Side-chain edits in a minibinder against a HigA2-like protein

The target, a HigA2-like helix-turn-helix domain-containing protein from Mycobacteriales: MVAPEEISKEPKVSAKDRSGNVWDFLSDTPGEAENLRLRSQLLLHINEHLDEFGWSQKVAGEKLDLTQPRVSDLVNGKISKFSLDALVNIGVKVGVHMKVYNEKGALL

The starting design, a 79-residue minibinder: QKLKAAEENPEYREKFLDYFLALRILEREGRNTEKVIKEILEAAKEFEKESALKIVEEGKRRVEGLESAEYLLKEVEKQ

Co-folded model of the target and the binder:
């Protein structure tokens, strides 16, 4: 039996392959890792936009339809308190949108 | 210039935030932080010392309660 170079979605990993996505290190599955990666991306860009707007947390709460404690969690990077759904909804309100890419062919 | 790469280079900005967020999760769960700390310090070596210190300070600003932040500052100062 001959396996192609792209034999599985679970590639062999050596010590020298440590430069991957840190979320793979923290996660039990690729799906969990991708979820965290997406949430971190949304969190970064949402907070960059909030920095640019210069709103107080009270004003941000009014604009985002969030309580002030919830805004505090957002701007302080408490990623575990936000689902992907929540971050998508917040993102739209500050002009942050996600796009979906098909990368299946790039790896083949 | 190397000094400003993280602020002007999205892949470094994203990489450092991911590391700082992951570090906080590991700290709160009481898990081993050594691998992520090493990755942060190795990535920081791409920058001049002053820029690397600013990167860690930005991480402290964006990620509340990073217990390892002072250790990271100390190690970057040694560069």

The site is mostly helical. Target Val22, Trp23, Phe25 and Leu26 form a hydrophobic patch, which continues past Ser40 to Leu43, Leu44 and Ile79. The target also presents acidic Glu48 and Asp51, and a loop carrying Gly77 and Lys78. The binder meets this surface mainly through its first helix, helped by its second and third helices and the loop that follows.

All structures and outcomes here come from computer prediction, with nothing measured in the laboratory. Each round edits the template, meaning the best binder so far, and is judged against it.

Q: Round 1 makes R24Y/R31Y in the starting design. Binder Arg24, in helix 1, sits near the like charge of target Lys78, while loop residue Arg31 grazes target Phe25 and Leu26. What do two tyrosines do?

A: Predicted affinity is about the same, so the template stays. Tyr24 rests on target Gly77, and Tyr31 reaches target Lys9, Glu10 and Pro11. The binder shifts and its Arg13 loses a salt bridge to target Glu48, so gains and losses may cancel.

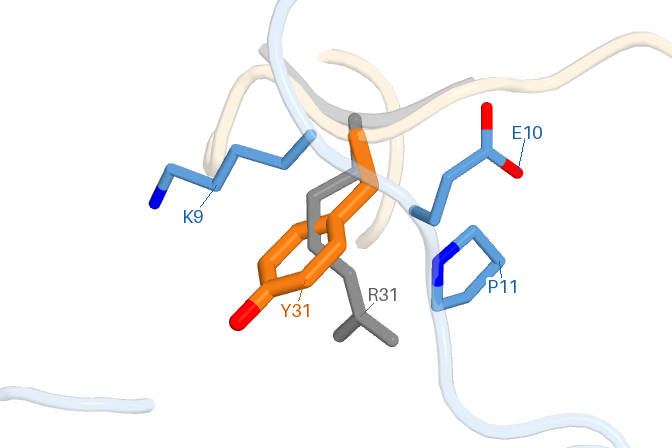
R31Y near target Lys9, Glu10 and Pro11, with the old binder laid onto the new pose, the old side chain gray, the new one orange and target residues blue. Throughout, dashed lines are the polar contacts of just the one model drawn; the text follows the consensus of the predictions, so the two can differ.

Q: Round 2 is E46K/V63I. Binder Glu46, in helix 2, has no lasting target contact, and loop residue Val63 only brushes target Asn76. How does the pair fare?

A: It is computed to be strongly unfavorable and is dropped. The binder can no longer be placed reliably on the target, which the sparse original contacts do not explain.

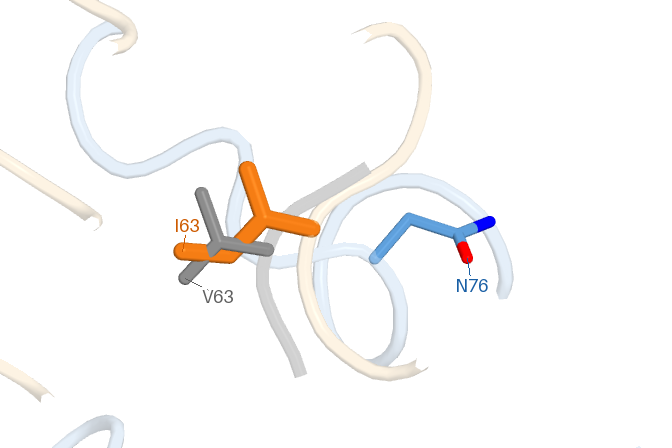
V63I beside target Asn76.

Q: Binder Ile25, in helix 1, lies against target Trp23 and Leu26. What happens with I25L in round 3?

A: Predicted affinity is far lower, and isoleucine stays. Leu25 only skims target Trp23 and Ile79, and binder Asp18 loses its hydrogen bond to target Trp23. The two side chains are the same size but branch differently, so shape probably matters here as well as hydrophobicity.

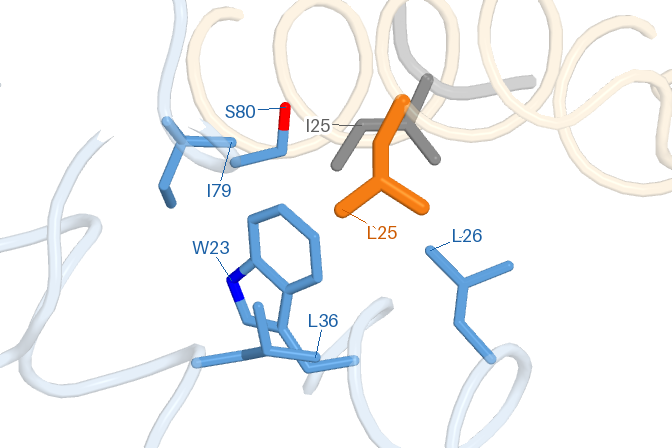
I25L among target Trp23, Leu26 and Ile79.

Q: Round 4 tries R31K/K35E. The binder's loop residue Arg31 lightly touches target Phe25 and Leu26, and its Lys35, in helix 2, leans on that same phenylalanine. What is the effect?

A: The pair is computed to be unfavorable and is left behind. Glu35 still meets target Phe25, while Lys31 has no stable partner. Binder Leu21 also loses contact with target Ile79, which may contribute, but neither edit can be singled out.

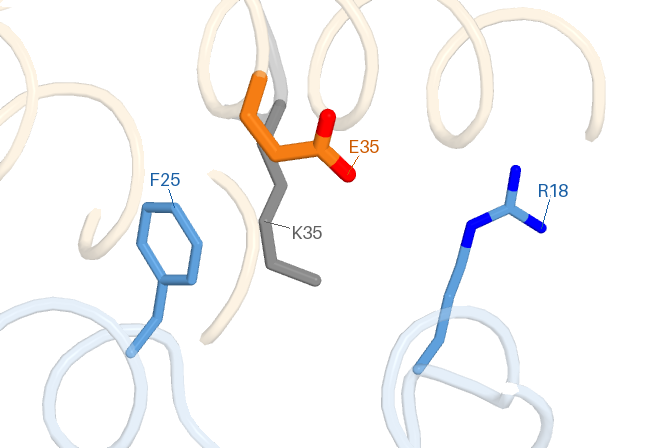
K35E with target Arg18 and Phe25.

Q: Binder Ala22, in helix 1, nestles against target Val22, Trp23 and Leu26. Its loop residue Glu64 shares a backbone hydrogen bond with target Asn76 and a salt bridge with target Lys78. What comes of A22F/E64L in round 5?

A: Predicted affinity is much lower, so the template is unchanged. No dependable bound arrangement emerges. A phenyl ring may crowd the space that alanine occupies, though the simultaneous loss of the glutamate clouds the cause.

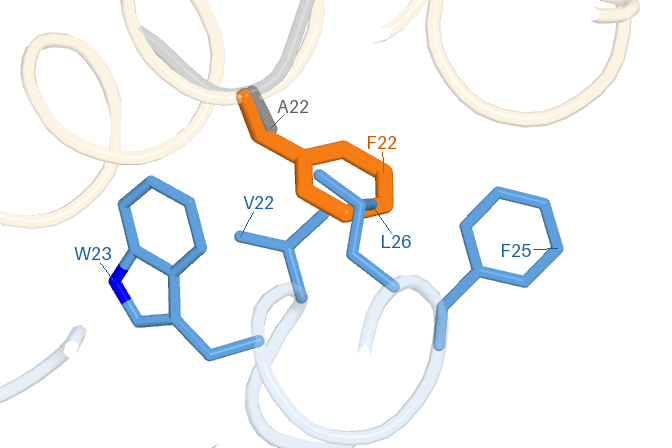
A22F laid onto the earlier design's pose, with target Val22, Trp23, Phe25 and Leu26.

Q: Round 6 makes L21I/R31K. Binder Leu21, in helix 1, contacts target Trp23, Ser40, Leu43, Gly77 and Ile79, whereas Arg31 just grazes target Phe25 and Leu26. How does the design respond?

A: The change is computed to be very unfavorable and is not kept. The binder shifts, with Ile21 meeting only target Trp23 and Leu44, and Lys31 making no regular contact. Branching next to the backbone may keep isoleucine from settling where leucine does, although this round does not isolate it.

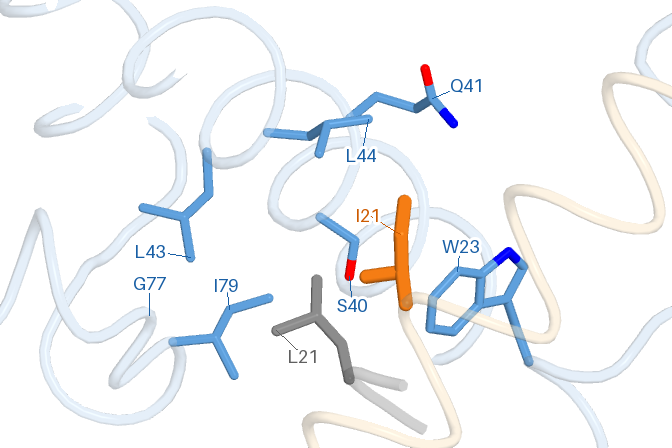
L21I amid target Trp23, Ser40, Leu43, Leu44 and Ile79.

Q: Round 7 returns to binder Ile25 and its seat on target Trp23 and Leu26. What does I25V do?

A: Predicted affinity is lower, and the template holds. Val25 keeps both partners, but binder Asp18 loses its hydrogen bond and packing with target Trp23. Valine retains isoleucine's branching with one carbon fewer, which may explain why it costs less than leucine yet still falls short.

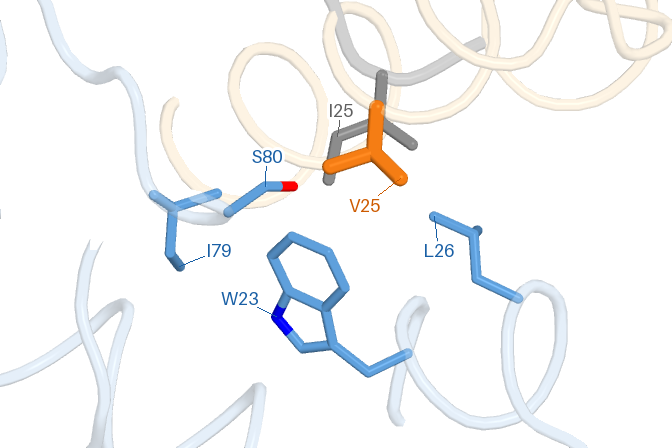
I25V near target Trp23, Leu26 and Ile79.

Q: In helix 1, binder Glu14 lies against target Gln41 and Leu44, and binder Tyr19 against target Val22. Where does E14Q/Y19H lead in round 8?

A: The pair is computed to be favorable and becomes the template. Gln14 stays on target Gln41, His19 stays on target Val22, and binder Ile25 gains contact with target Ile79. Removing a charge beside a partly hydrophobic surface may help, as may the smaller ring, but their shares cannot be separated.

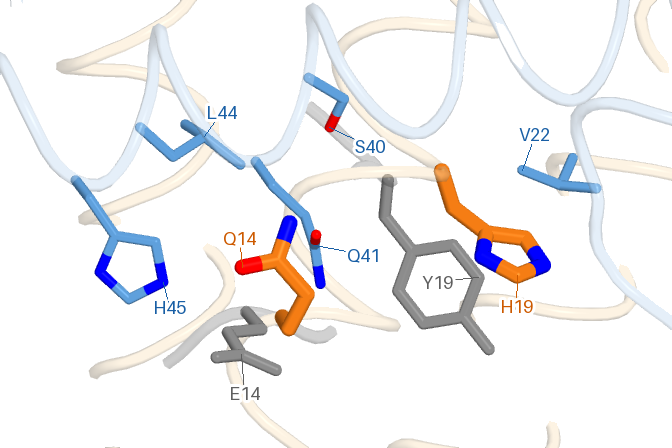
E14Q/Y19H with target Val22, Gln41 and Leu44.

Q: Binder Arg62, in helix 3, forms a salt bridge with target Asp51 and a backbone hydrogen bond with target Gly77. What follows from R62N in round 9?

A: Predicted affinity is far lower, so arginine remains. Asn62 makes only glancing contact with target Val75, Asn76 and Gly77, and binder Arg61 loses its own bridge to Asp51. A long, positive side chain seems to hold this helix against the acidic part of the site.

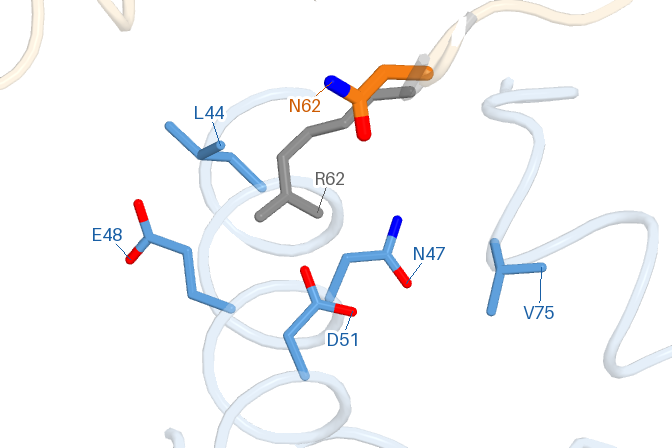
R62N near target Leu44, Asp51 and Val75.

Q: Round 10 brings R13N/R24D to helix 1. Binder Arg13 forms a salt bridge with target Glu48, and binder Arg24 now rests against target Lys78 despite their like charges. What is the result?

A: Predicted affinity is higher, and both edits enter the template. Asp24 forms a salt bridge with target Lys78, while binder Glu64 trades its bridge to that lysine for a backbone hydrogen bond. Asn13 only brushes target Leu44 and Glu48, but neighboring Gln14 gains a hydrogen bond to the backbone of target Ser40 and contact with Leu44. The benefit could arise around either edit.

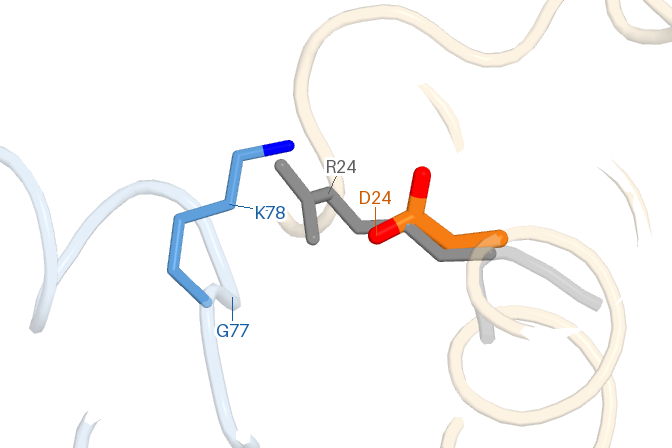
R24D beside target Gly77 and Lys78.

Q: Round 11 applies D24R/R28Q, also in helix 1. Binder Asp24 pairs with target Lys78, and binder Arg28 has no consistent partner. How does this compare?

A: The edits are computed to be roughly neutral and are not adopted. Neither new residue holds a target contact, and binder Glu64 regains its bridge to target Lys78. That exchange may compensate, and it cautions against crediting the previous gain to Asp24 alone.

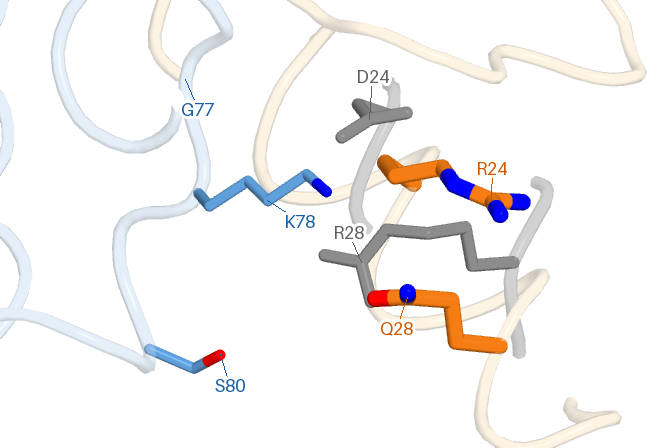
D24R/R28Q with target Gly77, Lys78 and Ser80.

Q: Binder Lys35 touches target Phe25, while binder Glu64 hydrogen-bonds to target Asn76 and Lys78. What does round 12 show for K35D/E64Y?

A: Predicted affinity is essentially unchanged, and the template stays. Asp35 lets go of target Phe25, while Tyr64 keeps the backbone hydrogen bonds and still lies against target Asn76. Position 64 probably works largely through its backbone, which points toward the phenylalanine as the trouble in round 5.

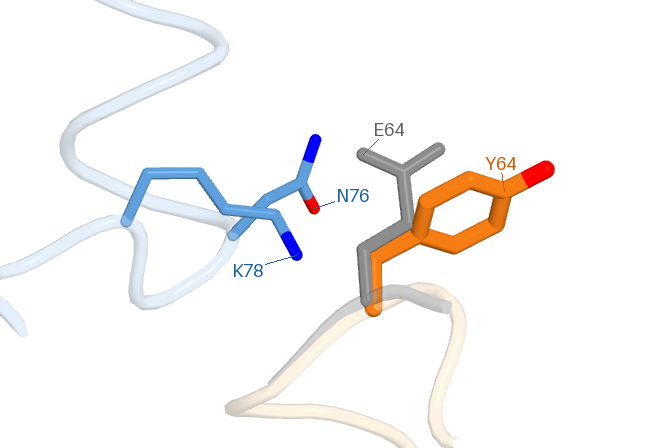
E64Y by target Asn76 and Lys78, with the old binder laid onto the new pose.

Q: Round 13 makes the single edit A22M, where the binder's alanine faces target Val22, Trp23 and Leu26. How does methionine fare?

A: It is computed to be highly unfavorable and is discarded. The prediction finds no trustworthy placement for the binder. The space is probably too tight for a long side chain, even a flexible, hydrophobic one.

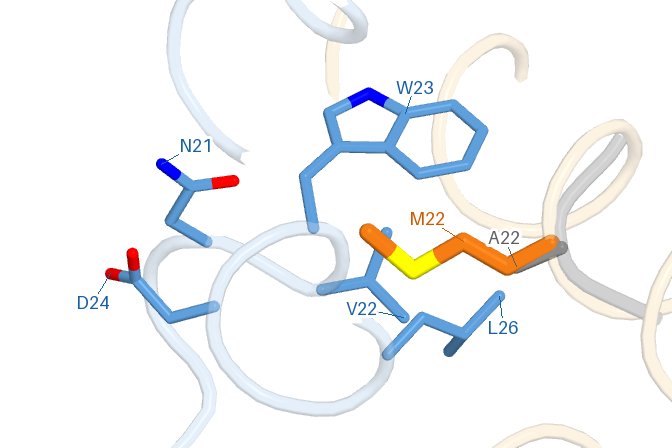
A22M laid onto the earlier design's pose, near target Val22, Trp23 and Leu26.

Q: Round 14 is A22G/V63L, changing that same alanine on the hydrophobic patch and the binder's loop valine, which skims target Asn76. What happens?

A: Predicted affinity is much lower, and neither edit is kept. Gly22 scarcely reaches alanine's partners, and Leu63 remains marginal. Binder Leu21 loses target Ser40 and Leu43, and binder Asp24 loses its salt bridge. Alanine's methyl group may be needed to seat the helix, though position 63 could share responsibility, having also changed in round 2.

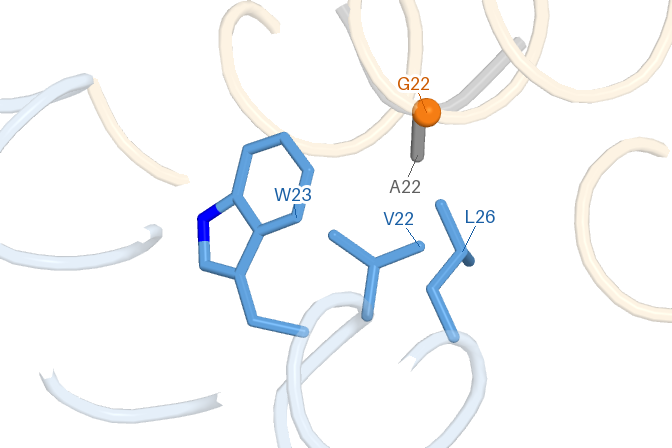
A22G facing target Val22, Trp23 and Leu26.

Q: Binder Leu21 sits among target Trp23, Leu43, Ile79 and their neighbors, and binder Arg61, in helix 3, pairs with target Asp51. What about L21V/R61K in round 15?

A: This pair is computed to be strongly unfavorable, leaving the template as it is. With no reliable complex, there are no new contacts to read. Valine may be too short to fill leucine's place, and lysine may pair less well with the aspartate.

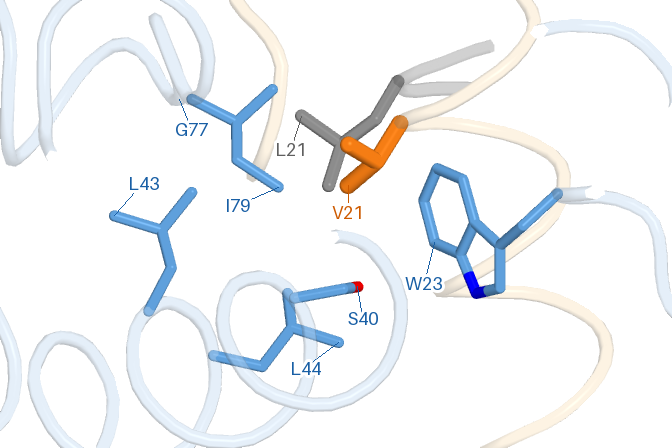
L21V among target Trp23, Ser40, Leu43 and Ile79.

Q: Binder Asp18, in helix 1, hydrogen-bonds to target Trp23 and Ser40 and lies against the tryptophan. What does D18Q bring in round 16?

A: Predicted affinity is lower, so aspartate stays. Gln18 keeps both hydrogen bonds but leans on target Ser40 in place of Trp23, and binder Leu21 loses target Ile79. The longer, neutral side chain may disturb the surrounding fit.

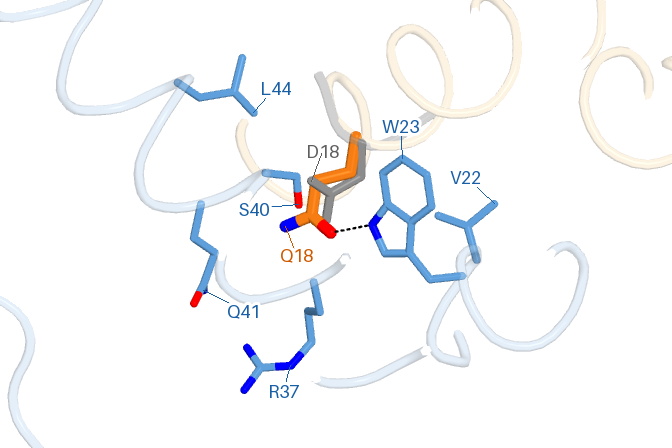
D18Q with target Trp23, Arg37 and Ser40.

Q: Binder Leu17, in helix 1, rests on target Leu44. How does L17F turn out in round 17?

A: The edit is computed to be favorable and joins the template. Phe17 spreads across target Ser40, Leu43 and Leu44. Binder Asn13 also gains a hydrogen bond to target Glu48, and binder Arg62 meets target Leu44. The broad ring likely covers nonpolar surface that leucine leaves open.

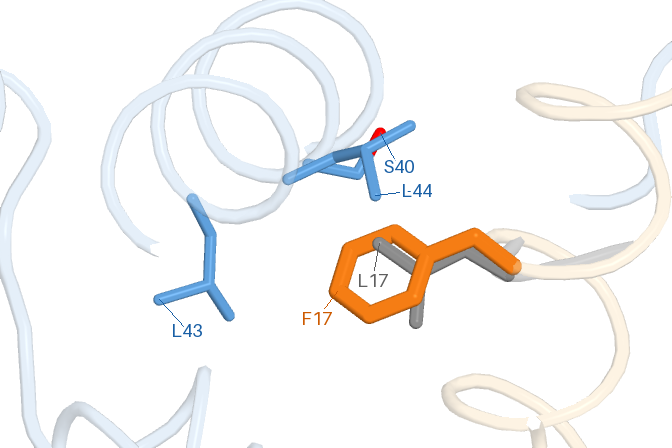
L17F against target Ser40, Leu43 and Leu44.

The best design overall carries R13N/E14Q/L17F/Y19H/R24D, with a confidently modelled interface and far higher predicted affinity than the start: QKLKAAEENPEYNQKFFDHFLALDILEREGRNTEKVIKEILEAAKEFEKESALKIVEEGKRRVEGLESAEYLLKEVEKQ

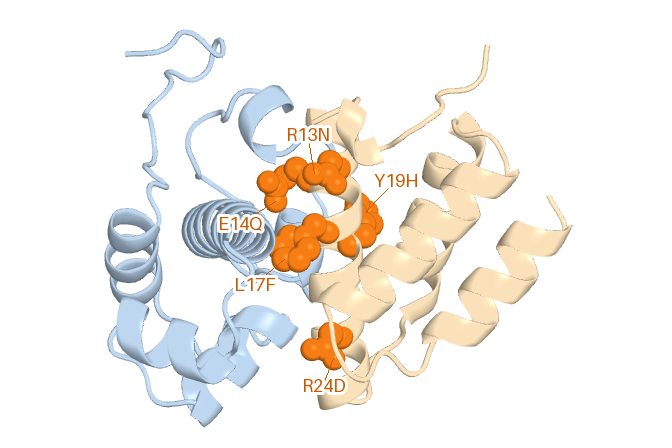
The final complex, with the target pale blue, the binder pale orange and side chains that differ from the start as orange spheres.

Against this target, the predictions favor a closely fitted first helix. On the binder, that means leucine at 21, alanine at 22 and isoleucine at 25 around target Trp23, an aromatic ring at 17 over target Leu43 and Leu44, and a short aspartate at 18 bonding to target Ser40. They also favor binder arginines at 61 and 62 facing target Asp51, with the clearer evidence for 62.

Around that core, the favored binder has Asn13, Gln14, His19 and Asp24, though each arrives as part of a pair. Binder positions 24, 35 and 64 appear more tolerant, with 64 contributing backbone hydrogen bonds. The predictions argue against enlarging or removing the methyl group at 22, swapping Asp18 for glutamine, replacing Arg62 with a short neutral residue, or treating leucine, isoleucine and valine as interchangeable at 21 and 25.